# Minibinder mutations at an exposed strand of a Bacillaceae nucleotidyltransferase domain

An exposed β-strand offers a binder backbone hydrogen bonds, but when its side chains are mostly charged or polar, water competes for nearly every contact. This was the problem posed by the target, a nucleotidyltransferase domain-containing protein from Bacillaceae. The structures and binding effects described here came from computational prediction, and none was measured.

Target sequence: MKLENWRKALETFLKDWQGRDEVVGALVCGSYVTGHPSERSDIDVHIILSNDVTWRERGNQIIDGFLIEYFANPPGQIRHYFQDDFNKHRTMSMVQFQTEEILFDYTGIIKELKLEAYGWLKKNY

Starting minibinder, 64 residues: PPPRRMEDVYRVSVYDRAGRRVVLDGPSAFTDEADADAWAAAYTRRYRPLGYRVVLVSTMEPVQ

In silico complex, binder last:
Amino acid sequence: MKLENWRKALETFLKDWQGRDEVVGALVCGSYVTGHPSERSDIDVHIILSNDVTWRERGNQIIDGFLIEYFANPPGQIRHYFQDDFNKHRTMSMVQFQTEEILFDYTGIIKELKLEAYGWLKKNY
Amino acid sequence: PPPRRMEDVYRVSVYDRAGRRVVLDGPSAFTDEADADAWAAAYTRRYRPLGYRVVLVSTMEPVQ
Repeated sequence: MKLENWRKALETFLKDWQGRDEVVGALVCGSYVTGHPSERSDIDVHIILSNDVTWRERGNQIIDGFLIEYFANPPGQIRHYFQDDFNKHRTMSMVQFQTEEILFDYTGIIKELKLEAYGWLKKNY
Repeated sequence: PPPRRMEDVYRVSVYDRAGRRVVLDGPSAFTDEADADAWAAAYTRRYRPLGYRVVLVSTMEPVQ
């Protein structure tokens, strides 16, 4: 059993998304990315949509035996999560976004959002 | 006339391994997120073992 099998499943999953004009970037996290997988491990994918998108999507699929859970958001929705967490004295959305691995970033929006997340975290809850 | 009210509408879809949409034999559109989550979970239990993709889309729409 090859250690890179989960990355191949991830590539298969992303193939459909990367061809869509509204997809501008993606990130991955989960126990496989951190290097501590178990039998119940998953692959968590965050797809970044263009600014003008008015919808969001989440889903899940098993590919090659790996559970892939994903969510797709335009940047405005992600900024809303940062603001909402800050208002509630929480940090989860900012910390998660900071630690997720960039798969691709066609417009630089993910780099920009990581800087914004860091800015929120510096405000000291 | 009063301003139009907006609300989230939740739609569940299932796609087979070829990417074709599965015709569901239950509800697929909701205004209550908890109902949408419950039905998405039920469809996931049925279809995910087949390698199908279960999808929930949220869109802001006028109430009317």

In the starting model, V54, L56 and S58 on the binder's second strand formed backbone hydrogen bonds with target N60, R58 and R56, respectively. The binder's helix added contacts through D37 and R48. Each mutant was made from, and compared with, the baseline, meaning the best design up to that point.

## R to L at position 53 and L to R at position 56

On the binder's second strand, R53 formed a salt bridge with target E57, lay against Q61 and Y70, and hydrogen-bonded to Y70. Binder L56 rested against target R58. With both mutated, the modelled interface deteriorated sharply, and no reliable pose emerged. Repulsion between the new arginine and target R58 was plausible, but this mutant could not separate the two mutations.

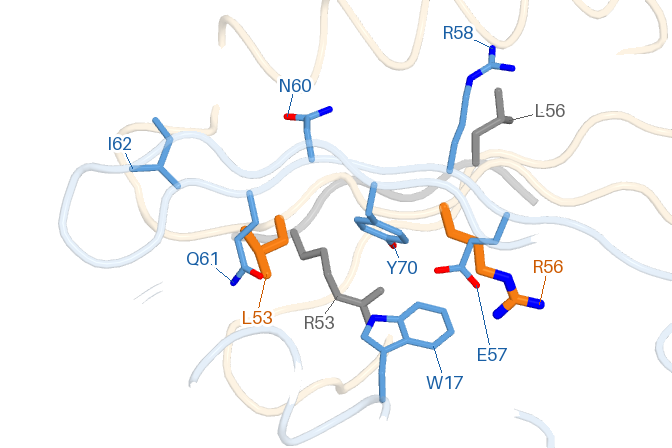
R to L at position 53 and L to R at position 56, overlaid on the baseline pose near target E57, R58, Q61 and Y70, with old side chains gray, new ones orange and target residues blue. Here and below, any dashes link polar atoms that lie close in one sampled model; the text goes by what most predictions agree on, which may be fewer bonds.

## T to M at position 44 and L to E at position 56

T44, on the binder's helix, only grazed target N60, while L56 lay against target R58. The double mutant was predicted to bind far worse and could not be placed with confidence. Either the longer helix side chain or the new charge on the strand could have been responsible.

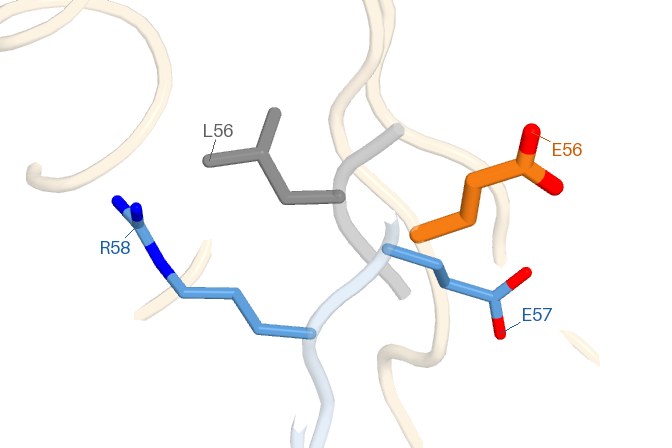
L to E at position 56, overlaid on the baseline pose near target E57 and R58.

## L to R at position 56 and S to E at position 58

Binder L56 and S58 paired with and leaned against target R58 and R56, respectively. Putting charges at both positions made the modelled interface deteriorate severely, leaving no dependable pose. The mutations may have unsettled the strand pairing, although their separate effects were unknown.

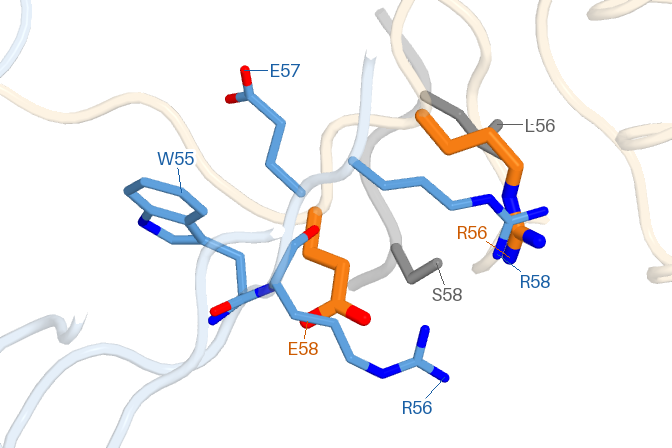
L to R at position 56 and S to E at position 58, overlaid on the baseline pose beside target W55, R56, E57 and R58.

## D to P at position 37

D37, on the binder's helix, formed a salt bridge with target R58. The proline mutant was predicted to bind much worse, and its placement was uncertain. Proline lacks both the negative charge and the backbone NH used in helical hydrogen bonds, so a lost salt bridge, a distorted helix or both could have contributed.

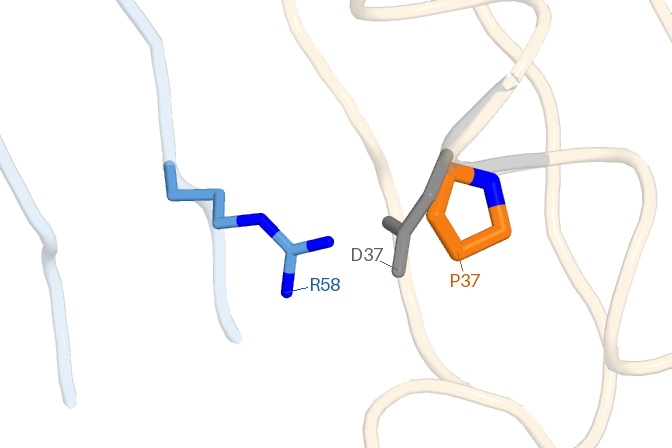
D to P at position 37, overlaid on the baseline pose near target R58.

## L to E at position 56

Binder L56, which lay along target R58, was changed to glutamate alone. The modelled interface deteriorated greatly, with no reliable pose, so this mutation was damaging even without methionine at position 44. Although glutamate could in principle pair with arginine, leucine's contact with the nonpolar part of R58 probably mattered more.

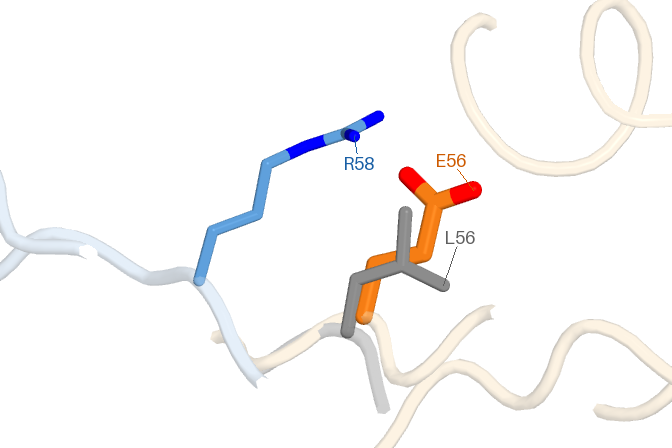
L to E at position 56, overlaid on the baseline pose beside target R58.

## L to D at position 56

Aspartate, a shorter acid, replaced the binder leucine next to target R58. Predicted binding was far worse, and no pose could be trusted. Aspartate offers little nonpolar surface and is poorly suited to β-strands, both likely handicaps here.

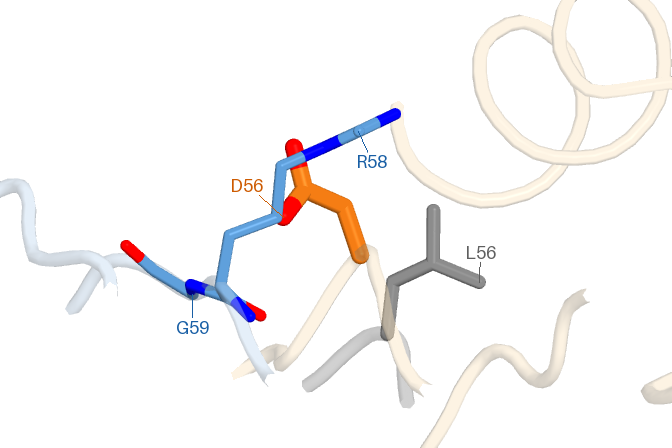
L to D at position 56, overlaid on the baseline pose near target R58 and G59.

## L to N at position 56

Neutral asparagine took the place of binder L56 against target R58. This mutant was also predicted to bind much worse and lacked a credible pose. Charge alone therefore seemed an insufficient explanation, whereas every replacement so far had traded leucine's branched hydrocarbon for a polar group.

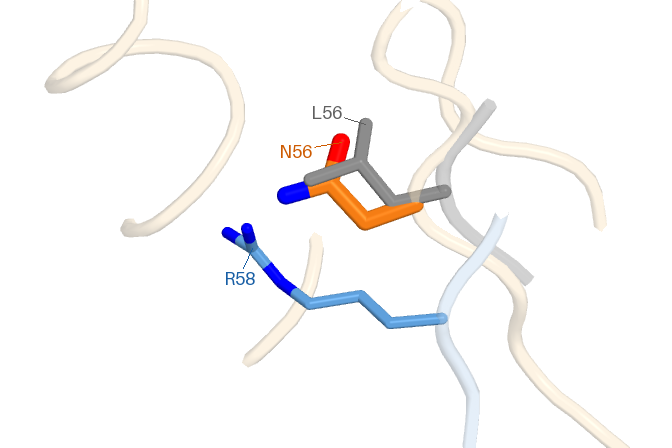
L to N at position 56, overlaid on the baseline pose beside target R58.

## Y to I at position 52

Y52, in the loop before the binder's second strand, made only glancing contact with target N60 and Q61. With isoleucine, the modelled interface deteriorated and the pose became uncertain. Such light contacts did not explain the loss, though the ring may have supported the loop's shape.

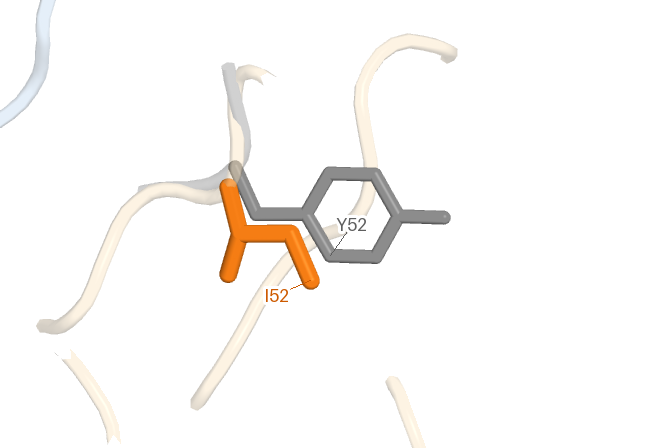
Y to I at position 52, overlaid on the baseline pose, with no target residue near enough to be drawn.

## R to L at position 53

Binder R53, with its salt bridge to target E57, hydrogen bond to Y70 and packing against Q61 and Y70, was mutated on its own. The mutant was predicted to bind far better and became the baseline.

L53 kept only the contact with target Q61. Leucine may have fitted there at a lower cost in lost hydration and flexibility, since exposed salt bridges often yield little net benefit. The result also pointed to arginine at binder position 56 as the damaging mutation in the first mutant.

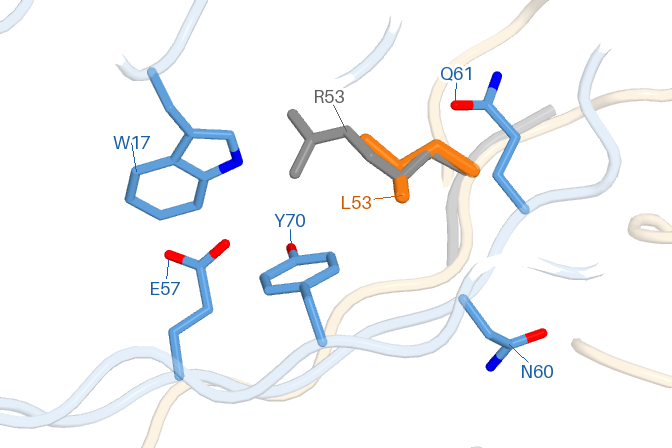
R to L at position 53, with target W17, E57, N60, Q61 and Y70.

## L to E at position 56, with L53 present

In the new baseline, binder L56 still paired with and touched target R58. Changing it to glutamate again made the modelled interface deteriorate sharply, with no dependable pose. The gain at position 53 apparently could not compensate for losing this leucine.

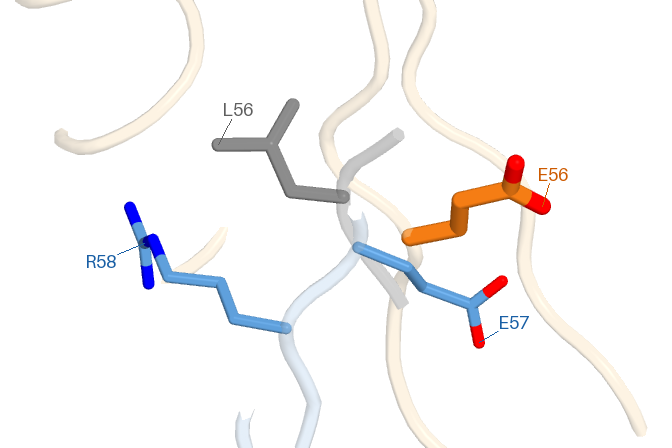
L to E at position 56, overlaid on the baseline pose with target E57 and R58.

## D to R at position 8 and Y to F at position 10

D8 and Y10, on the binder's first strand, each brushed target R56. The modelled interface improved, and both mutations were carried forward alongside L53.

F10 still touched target R56 only lightly, while R8 brought a positive charge close to it, which would ordinarily be unfavorable. These contacts did not explain the gain, and neither mutation could be credited alone.

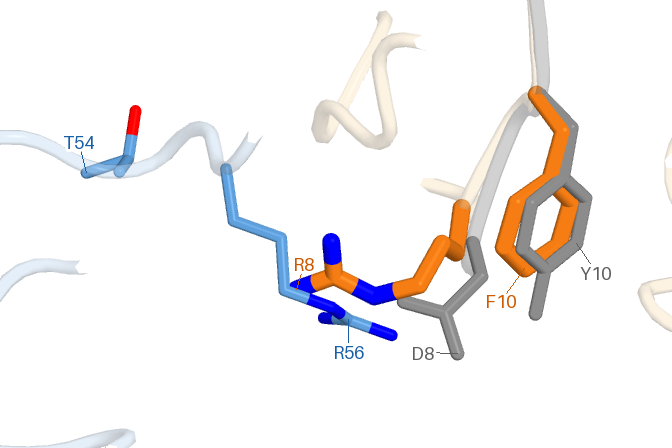
D to R at position 8 and Y to F at position 10, with target T54 and R56.

## T to K at position 44

Binder T44 sat on the helix, just within reach of target N60. With lysine there, the design was predicted to bind far worse and had no reliable placement. A long, charged side chain may have been hard to accommodate where the helix approached the target strand.

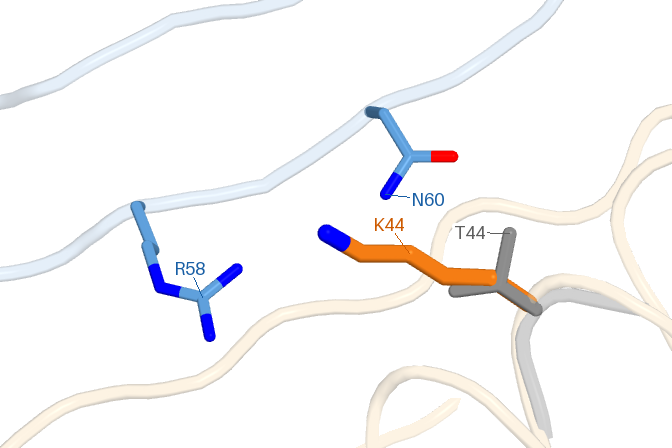
T to K at position 44, overlaid on the baseline pose near target R58 and N60.

## L to Y at position 56

Tyrosine replaced binder L56, the strand partner of target R58. The modelled interface deteriorated greatly. The binder adopted a different pose, with Y56 against target N60 and Q61 and hydrogen-bonded to the backbone of I62. The larger ring and its hydroxyl probably fitted the original site poorly, suggesting that shape mattered as well as nonpolar character.

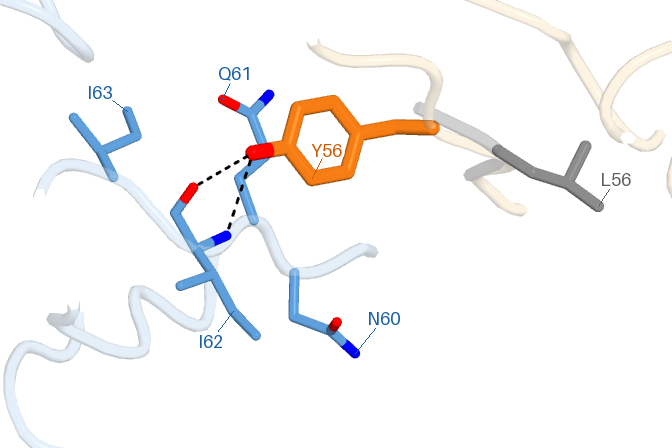
L to Y at position 56, with the baseline binder overlaid on the mutant's pose near target N60, Q61, I62 and I63.

## R to L at position 8

Binder R8 lay close to the like-charged target R56, and leucine removed its charge. The mutant was predicted to bind much worse, with no trustworthy pose. Simple charge repulsion would have suggested the opposite, so the contacts left this result unexplained.

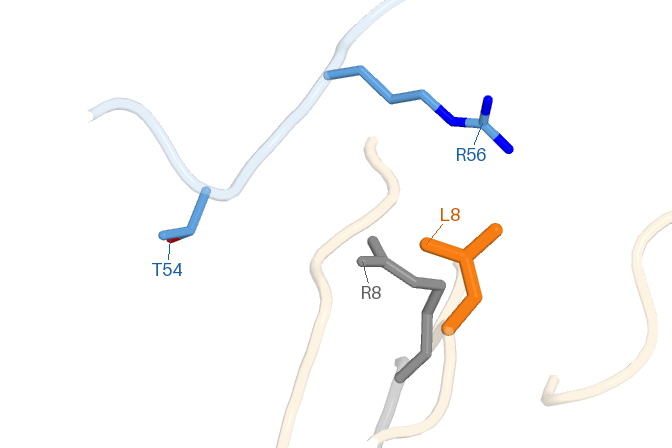
R to L at position 8, with target T54 and R56.

## L to E at position 56, with R8, F10 and L53 present

Binder L56, still resting on target R58, was mutated to glutamate in this background. Once more the modelled interface deteriorated severely. The binder shifted to another pose, where E56 touched target Q61 and Y70 and hydrogen-bonded to Y70. These contacts appeared to be a poor substitute for the original pairing.

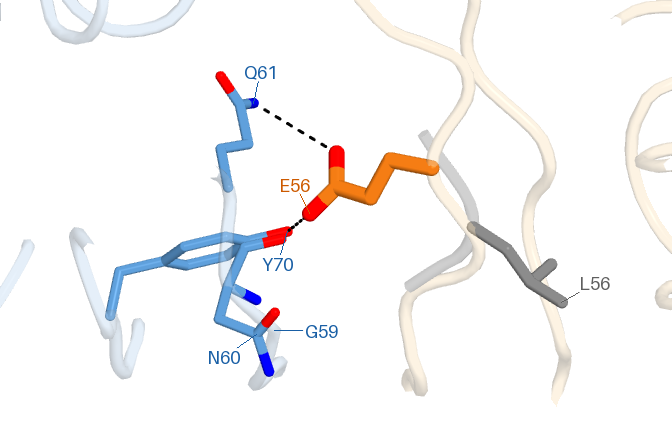
L to E at position 56, with the baseline binder overlaid on the mutant's pose near target G59, N60, Q61 and Y70.

## F to M at position 10

Binder F10 only skimmed target R56. The methionine mutant was predicted to bind far worse. M10 made no persistent contact with the target, but losing so slight a touch hardly explained the effect. A rigid ring, shared by tyrosine and phenylalanine, may have helped organize this part of the binder.

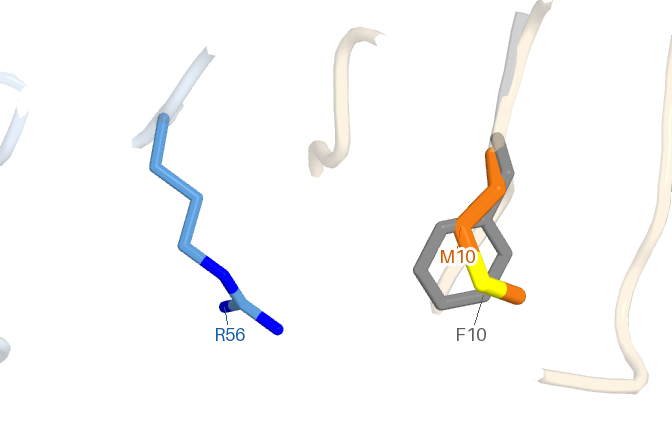
F to M at position 10, with target R56.

## A to F at position 40

A40, on the binder's helix, had no lasting contact with the target. With phenylalanine, the modelled interface improved, and this mutant became the baseline.

F40 lay against target R58 and G59, and binder T44 gained a hydrogen bond to target N60. Because glycine has no side chain, the ring probably filled space over G59 that alanine could not reach, perhaps also settling the helix against the target.

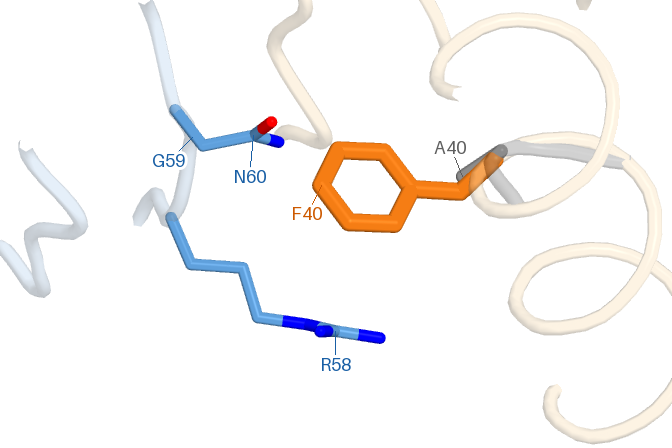
A to F at position 40, with target R58, G59 and N60.

## Y to H at position 52

Histidine replaced binder Y52, the loop residue that grazed target N60 and Q61. Predicted binding was essentially unchanged, and the baseline kept tyrosine. H52 made the same light contacts. Together with the isoleucine result, this suggested that a flat ring suited the loop better than a β-branched side chain.

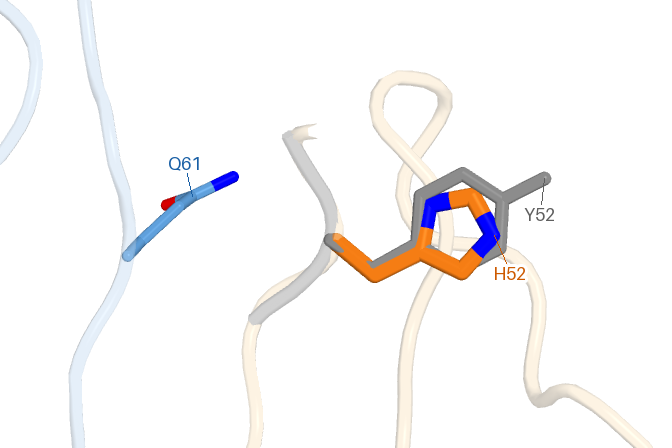
Y to H at position 52, with target Q61.

## The final design and what this target wanted

The best design carried D to R at position 8, Y to F at position 10, A to F at position 40 and R to L at position 53. It was predicted to bind far better than the starting design, with a confidently modelled interface.

Final sequence: PPPRRMERVFRVSVYDRAGRRVVLDGPSAFTDEADADAWFAAYTRRYRPLGYLVVLVSTMEPVQ

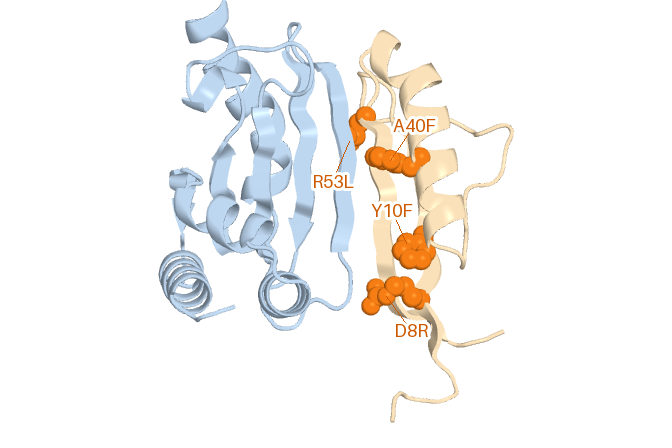
The whole final complex, with the target pale blue, the binder pale orange and the side chains that differ from the start as orange spheres.

The predictions favored a binder strand paired with the target backbone through V54, L56 and S58, carrying mostly aliphatic side chains despite the polar surface opposite. Binder L53 met target Q61, L56 met R58, V55 and V57 met E57, and T59 met W55. The backbone of binder G51 added a hydrogen bond to target Q61.

On the helix, the favored design combined an acid at position 37 for target R58, an aromatic ring at 40 over R58 and G59, and hydrogen bonds from T44 and R48 to target N60. Binder R48 also rested against target I62 and L67. At the margins, the predictions preferred arginine to leucine at position 8 and favored rings at 10 and 52, for reasons the contacts did not establish.

The models argued against proline at position 37, lysine at 44 and, most consistently, replacing L56, where every charged, polar or aromatic alternative tried was predicted to bind far worse.